Researcher: The target is lysozyme 3 from Crassostrea virginica: SDAPCTNSGGVCQDDHLACHNGHYQSGLCTGGAHRRCCLTSASHTGSFSTGIVSQQCLQCICNVESGCKAIGCHFDVNSDSCGYFQIKEGYWHDCGSPGSSWRSCANDLACASKCVQAYMSRYIGFSGCSHSCESYARIHNGGPAGCKHTNTLGYWSHVHAQGCSHNSK

The starting minibinder is: MKIEDMSKKERKAFLKEFEEAFKDGQEELAKLKNDGSSSSEEKEELIEEMEDNLKDTKEFIKEFRRKYI

The two are predicted to dock like this:
Amino acid sequence: SDAPCTNSGGVCQDDHLACHNGHYQSGLCTGGAHRRCCLTSASHTGSFSTGIVSQQCLQCICNVESGCKAIGCHFDVNSDSCGYFQIKEGYWHDCGSPGSSWRSCANDLACASKCVQAYMSRYIGFSGCSHSCESYARIHNGGPAGCKHTNTLGYWSHVHAQGCSHNSK
Amino acid sequence: MKIEDMSKKERKAFLKEFEEAFKDGQEELAKLKNDGSSSSEEKEELIEEMEDNLKDTKEFIKEFRRKYI
Repeated sequence: SDAPCTNSGGVCQDDHLACHNGHYQSGLCTGGAHRRCCLTSASHTGSFSTGIVSQQCLQCICNVESGCKAIGCHFDVNSDSCGYFQIKEGYWHDCGSPGSSWRSCANDLACASKCVQAYMSRYIGFSGCSHSCESYARIHNGGPAGCKHTNTLGYWSHVHAQGCSHNSK
Repeated sequence: MKIEDMSKKERKAFLKEFEEAFKDGQEELAKLKNDGSSSSEEKEELIEEMEDNLKDTKEFIKEFRRKYI
């Protein structure tokens, strides 16, 4: 039954949909693996997938992108950006297409952060930039050349304002 | 992934992205410097930051071309 989810105050729904002001948790709903419990009213502050990007840096980027919630997909310029890190489909392909779909992965904190880790691992050494939160944030915002592009300096300022500095890897 | 693990075609494509970022940044900086409508410490600080970014990018492109193309 869906009682484990609903008793926790959540709603079971397809996880490619927005979980407004909340996050998804697996294992609380019946049906397929993509039908997950949308738990509202809390920012996610738990563990991200580990890798070259620090937990602190991922938290700062997550906060800037979505308030660190599974906010679903939002049309941005020419395509949708989805989930905790507002990942576009191309980004998801570049990070190795983890999970079962782009939209579902983007709305799952572990999967989305795994994707960010893989994306940064793919491009940071190629970029010629320092292995720092600034570089990761600018690459996240502007793609593989983002840490060299002046138009990502403003994005970094927002991430920095979340409490991340050059010491936050 | 290391640059050496990428195909030559992929390396050339990324070099083009860096070259475009450099060219766009030069144009943005020129427009900002030639804008006589405002002047502030924030504007001057942004100009310096952009100049540093462009300098780093220019040197990176030179080395990337020499090493990987």

Modeller: Structures and outcomes here are computed rather than measured, with each change judged by how its predicted interface scores.

Researcher: The first trial puts glutamine in place of the binder's Met1. What happens?

Modeller: It scores below the start. Neither version is placed reliably on the target, so contacts cannot explain why.

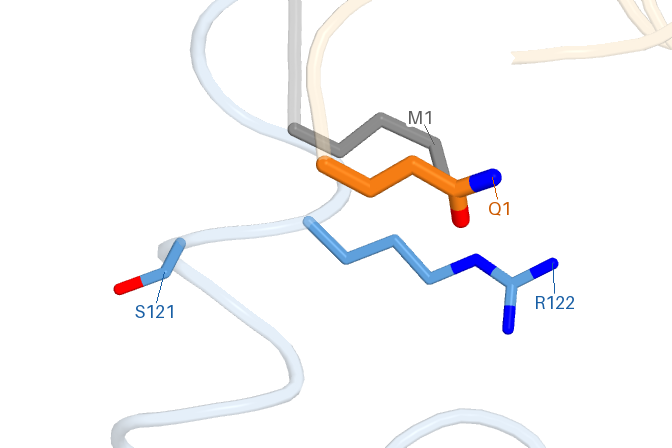
Glutamine in place of Met1, with target Ser121 and Arg122; old side chains are gray, new ones orange and target residues blue. In every panel, a dashed line is a polar contact in that particular model; the discussion ignores those that don't recur across predictions.

Researcher: What about leucine in place of Met6, glycine in place of Asn53 and aspartate in place of Thr57?

Modeller: That is also inferior by the score, with no dependable pose. Glycine and aspartate may weaken the binder's second helix.

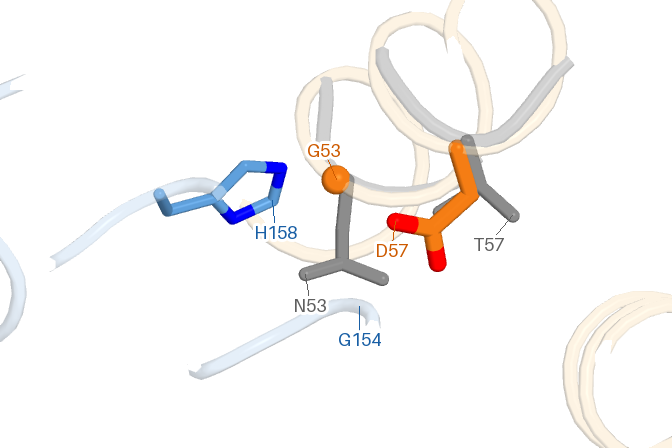
Glycine and aspartate in place of Asn53 and Thr57, old binder overlaid, with target Gly154 and His158.

Researcher: Aspartate in place of Met1, leucine in place of Glu28 and asparagine in place of Met50?

Modeller: The start scores above it. Placement stays uncertain, leaving the loss unexplained.

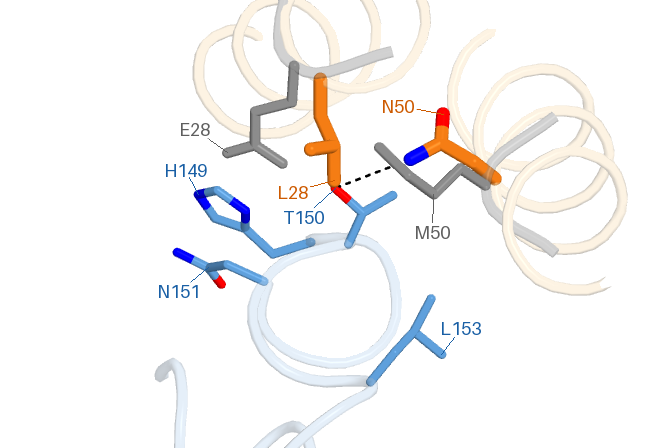
Leucine and asparagine in place of Glu28 and Met50, with target Thr150, Asn151 and Leu153.

Researcher: Histidine in place of Phe18, leucine in place of Met50 and glutamate in place of Phe60?

Modeller: It scores below the start, which remains the best design so far. Both binder helices lose hydrophobic surface, but there is no trustworthy pose to interpret.

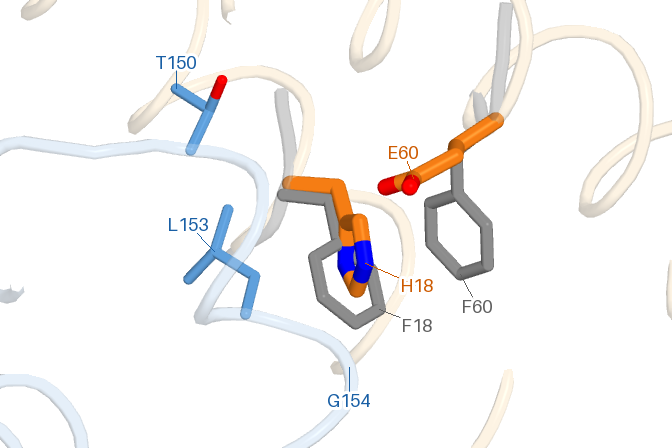
Histidine and glutamate in place of Phe18 and Phe60, old binder overlaid, with target Thr150 and Leu153.

Researcher: Tyrosine in place of Phe14, methionine in place of Glu17 and proline in place of Gly36?

Modeller: This scores above the start and becomes the best design so far. A credible pose appears: on the binder's first helix, Tyr14 rests against target Tyr123 and Phe126, and Met17 against target Pro144. Binder Pro36, in a loop, makes no consistent contact. Aromatic and nonpolar side chains plausibly suit these rings, though no change can be credited alone.

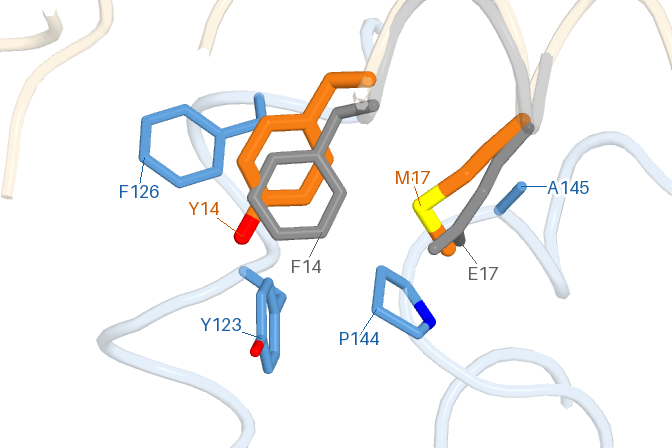
Tyrosine and methionine in place of Phe14 and Glu17, with target Tyr123, Phe126 and Pro144.

Researcher: From there, valine in place of Phe18, glutamate in place of Ala21 and isoleucine in place of Phe64?

Modeller: The result is far inferior by the score, and the pose becomes uncertain. Binder Phe18 had covered target Ser127, Ala145 and Lys148, while binder Ala21 met target His149. Valine may leave a gap, and glutamate may crowd the histidine.

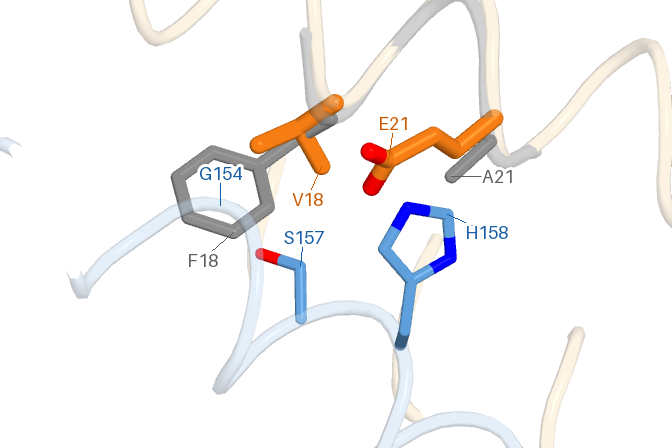
Valine and glutamate in place of Phe18 and Ala21, old binder overlaid, with target Ser157 and His158.

Researcher: Just tryptophan in place of Phe64?

Modeller: Superior by the score, it is carried forward. Either ring only grazes target Phe126. Binder Met17 gains target Ala145 while binder Phe18 loses target Ser127, so the contacts offer no clear reason.

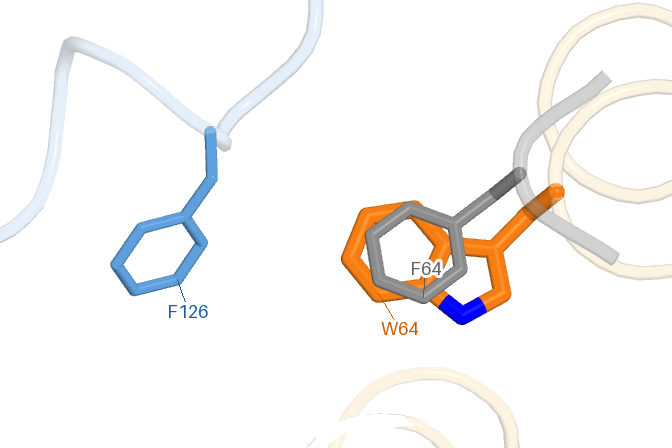
Tryptophan in place of Phe64, with target Phe126.

Researcher: Histidine in place of Ala21, threonine in place of Asp24 and tyrosine in place of Glu28?

Modeller: That scores far below the best design so far and has no reliable placement. Binder Asp24 had hydrogen-bonded to target His149, and binder Glu28 to target Thr150 and the Asn151 backbone. Disturbing those bonds or crowding His149 could be responsible.

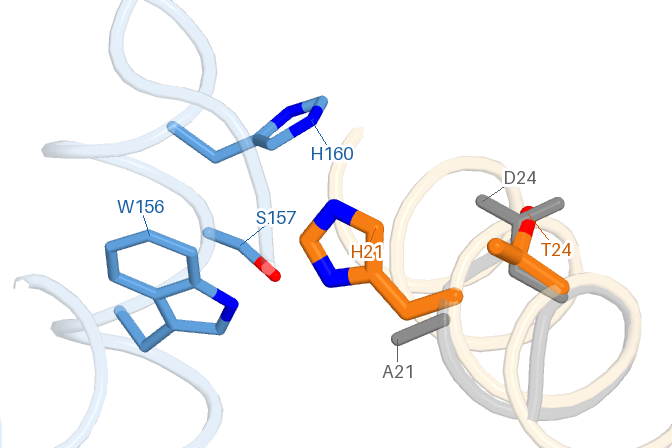
Histidine and threonine in place of Ala21 and Asp24, old binder overlaid, with target Trp156, Ser157 and His160.

Researcher: Leucine in place of Met6, phenylalanine in place of Ala13 and valine in place of Asn53?

Modeller: It scores far above the best design so far, and all three are kept. Binder Asn53 had hydrogen-bonded to target Arg138 and the Lys148 backbone. Valine gives up those bonds, stays against target Thr150 and reaches Leu153, suggesting that this patch suits nonpolar packing. Binder Leu6 meets target Phe126 as methionine did, and binder Phe13 has no stable contact. Binder Met1 also gains a backbone hydrogen bond with target Phe126. The contributions cannot be separated.

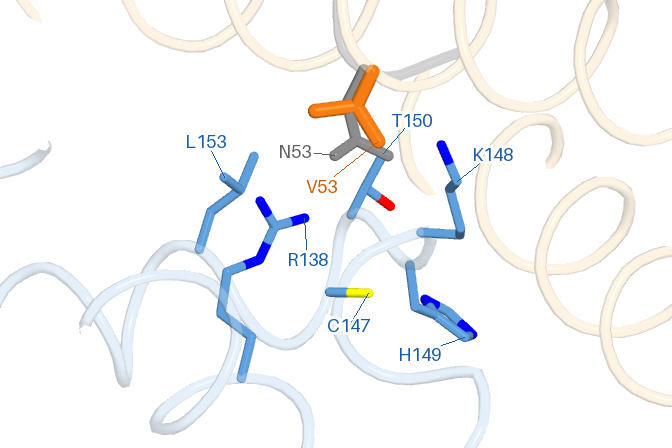
Valine in place of Asn53, with target Arg138, Lys148, Thr150 and Leu153.

Researcher: How does histidine in place of Glu28 fare?

Modeller: It scores about level, so glutamate stays. Histidine still hydrogen-bonds to target Thr150 and lies against Asn151, but lacks the bond to that residue's backbone, which may be dispensable.

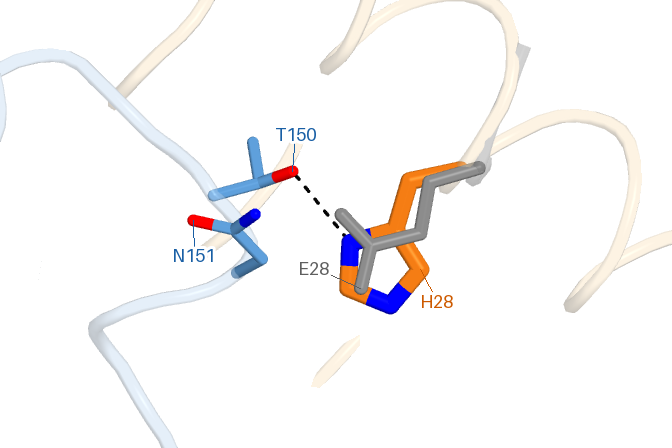
Histidine in place of Glu28, with target Thr150 and Asn151.

Researcher: Glutamate in place of Met17, aspartate in place of Val53 and phenylalanine in place of Trp64?

Modeller: By the score this is far inferior, and no convincing pose remains. Burying a charge where valine met target Thr150 and Leu153 could be costly, though two earlier changes are also undone.

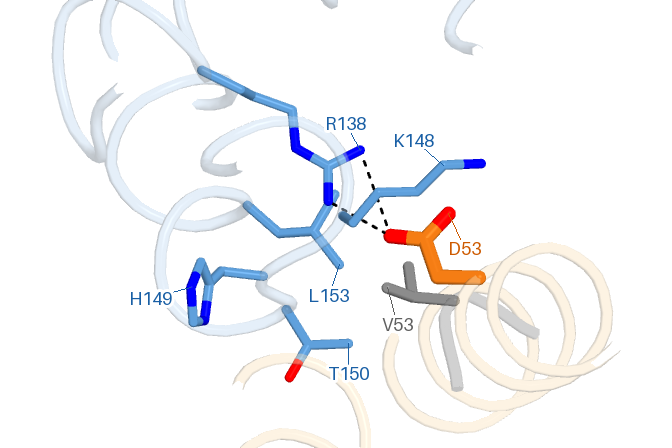
Aspartate in place of Val53, with target Arg138, Thr150 and Leu153.

Researcher: And leucine in place of Met17?

Modeller: The two score much alike, and methionine is retained. Leucine keeps target Pro144 but loses Ala145, while binder Asp24 regains a hydrogen bond to target His149. Either nonpolar side chain seems adequate.

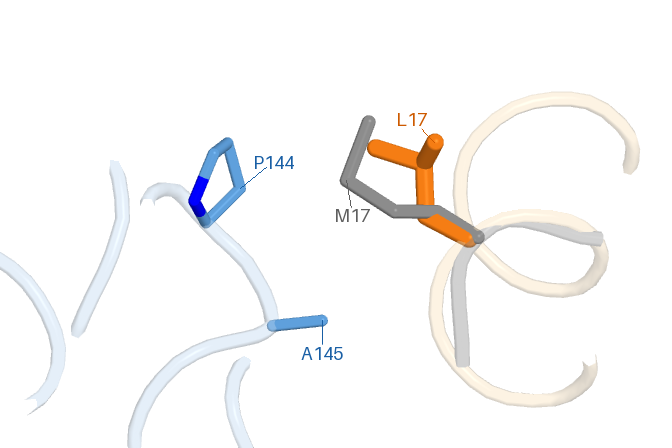
Leucine in place of Met17, with target Pro144 and Ala145.

Researcher: Tyrosine in place of Ile3, phenylalanine in place of Leu6 and aspartate in place of Thr57?

Modeller: This trial scores far below the best design so far, with its placement in doubt. Binder Ile3 and Leu6 had nestled against target Phe126, where larger rings may not fit. Aspartate may also disrupt threonine's packing and hydrogen bond at target Lys148.

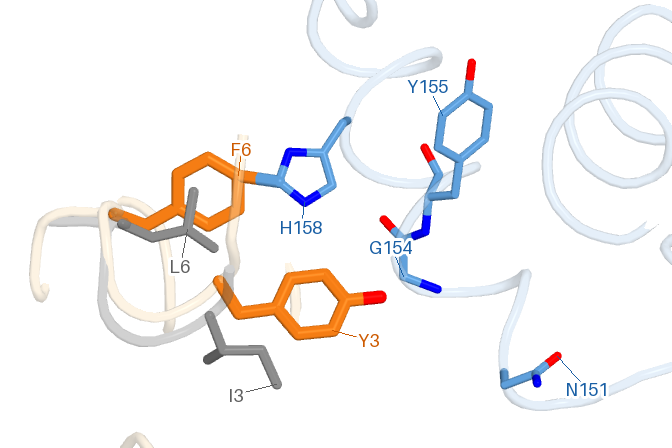
Tyrosine and phenylalanine in place of Ile3 and Leu6, old binder overlaid, with target Asn151, Tyr155 and His158.

Researcher: Tryptophan in place of Tyr14, asparagine in place of Glu28 and glutamine in place of Thr57?

Modeller: The best design so far is far superior by the score, and the variant has no settled pose. Tryptophan may be too bulky among target Tyr123, Phe126 and Pro144, while the other changes alter the reach of hydrogen-bonding side chains.

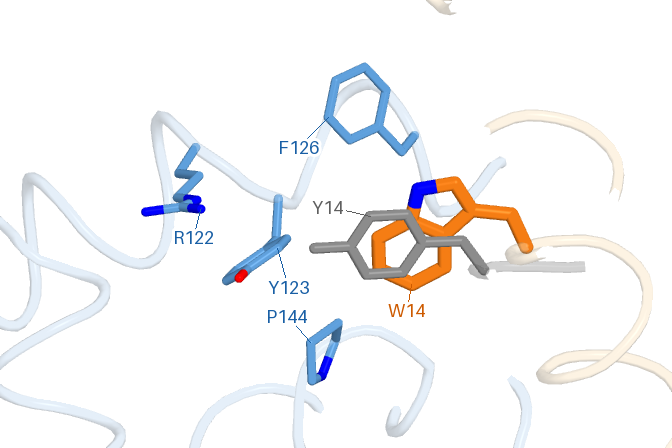
Tryptophan in place of Tyr14, with target Tyr123, Phe126 and Pro144.

Researcher: Tyrosine in place of Met1, valine in place of Leu6 and leucine in place of Met17?

Modeller: Together they score far below the best design so far. Binder Tyr1 and Val6 still touch target Phe126, and Tyr1 adds target Arg122, but the backbone hydrogen bond to Phe126 disappears. Target Lys148 loses both its packing with binder Phe18 and its salt bridge to binder Asp56. Leu17 alone was neutral, which points to the other changes or the combination.

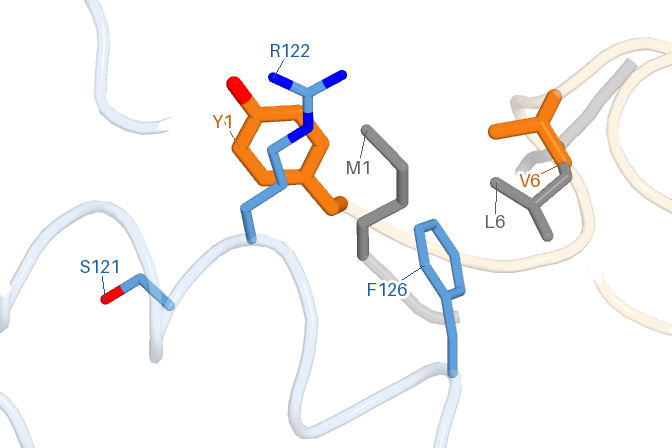
Tyrosine and valine in place of Met1 and Leu6, with target Arg122 and Phe126.

Researcher: Methionine in place of Leu6, phenylalanine in place of Tyr14 and isoleucine in place of Glu49?

Modeller: It is far inferior by the score. Each changed position keeps its target partners, so those contacts explain little. Elsewhere, binder Met1 loses its backbone bond to target Phe126 and binder Phe18 loses target Ser127, perhaps reflecting a shifted fit.

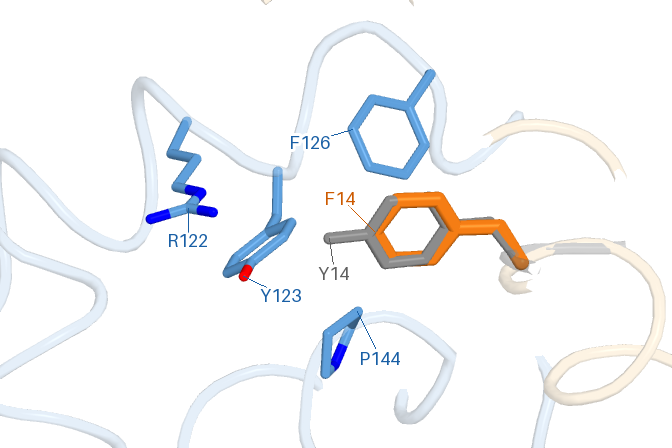
Phenylalanine in place of Tyr14, with target Tyr123, Phe126 and Pro144.

Researcher: What does serine in place of Ala21 do?

Modeller: Serine scores slightly below alanine and is dropped. Both sit against target His149, where a hydroxyl may be a little less welcome than a plain methyl group.

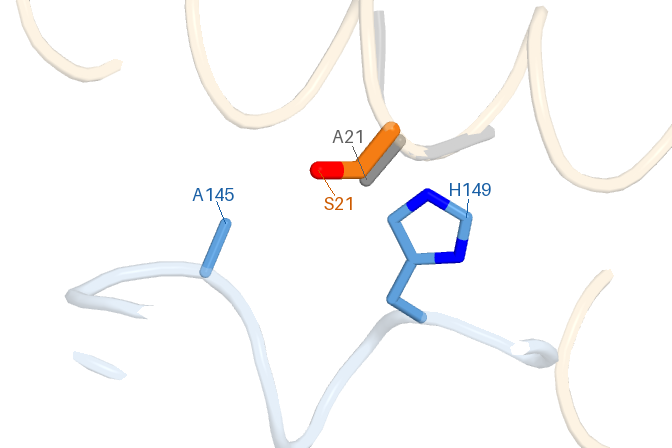
Serine in place of Ala21, with target Ala145 and His149.

Researcher: Proline in place of Lys2, glutamate in place of Met17 and alanine in place of Thr57?

Modeller: The score is essentially unchanged, so none is adopted. Proline, like lysine, only brushes target Gly125 and Phe126. Glutamate loses target Pro144, and alanine loses the hydrogen bond to the target's Lys148 backbone. New hydrogen bonds may compensate, joining the backbones of binder Met1 and target Ser121, and binder Tyr14 to target Tyr123.

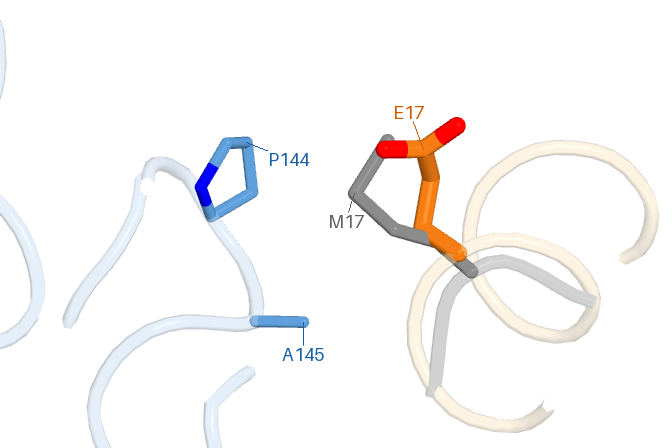
Glutamate in place of Met17, with target Pro144 and Ala145.

Researcher: Methionine in place of Ile3, serine in place of Leu54 and threonine in place of Phe60?

Modeller: That scores far below the best design so far, and the pose turns unreliable. Binder Leu54 had met target Thr150, and binder Phe60 had spanned target Ser127, Gly128 and Lys148. Smaller polar residues probably cannot replace that surface.

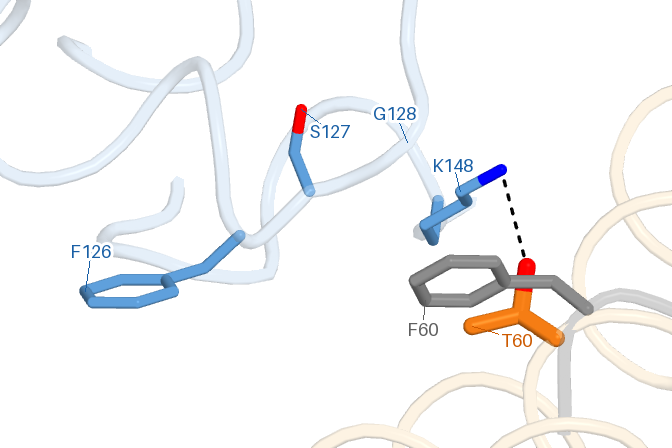
Threonine in place of Phe60, with target Ser127, Gly128 and Lys148.

Researcher: Which design is best overall?

Modeller: The one from the ninth trial, which scores far above the start and has a confidently predicted interface. It carries Leu6, Phe13, Tyr14, Met17, Pro36, Val53 and Trp64: MKIEDLSKKERKFYLKMFEEAFKDGQEELAKLKNDPSSSSEEKEELIEEMEDVLKDTKEFIKEWRRKYI

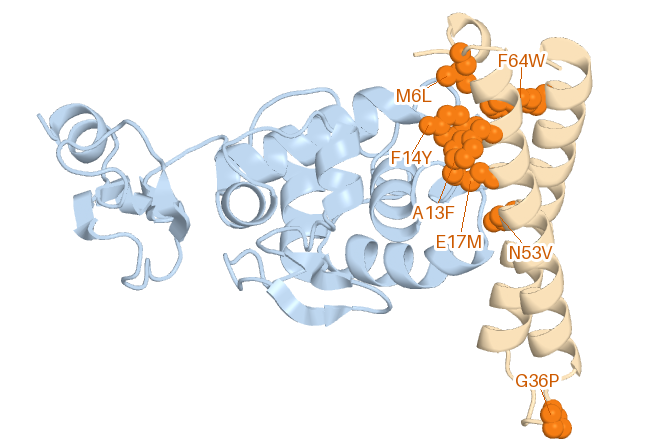
The final complex, with the target pale blue, the binder pale orange and side chains differing from the start as orange spheres.

Researcher: What does this target want from a binder?

Modeller: The predictions favor nonpolar side chains around target Phe126, supplied by binder Met1, Ile3, Leu6 and Trp64, plus a backbone hydrogen bond from Met1. They favor aromatic cover nearby: binder Tyr14 on target Tyr123, Phe126 and Pro144, and binder Phe18 and Phe60 on target Ser127 and Lys148. That lysine also pairs with binder Asp56.

Around target Thr150, they favor hydrophobic binder Val53 and Leu54, with a hydrogen-bonding glutamate or histidine at binder position 28. Small Ala21 suits target His149, while binder position 17 is more tolerant.

They disfavor aspartate at binder positions 53 and 57, extra bulk at 3, 6, 14 and 21, and smaller or polar replacements at 18, 54 and 60. Those cautions come from combined changes, so each remains an inference.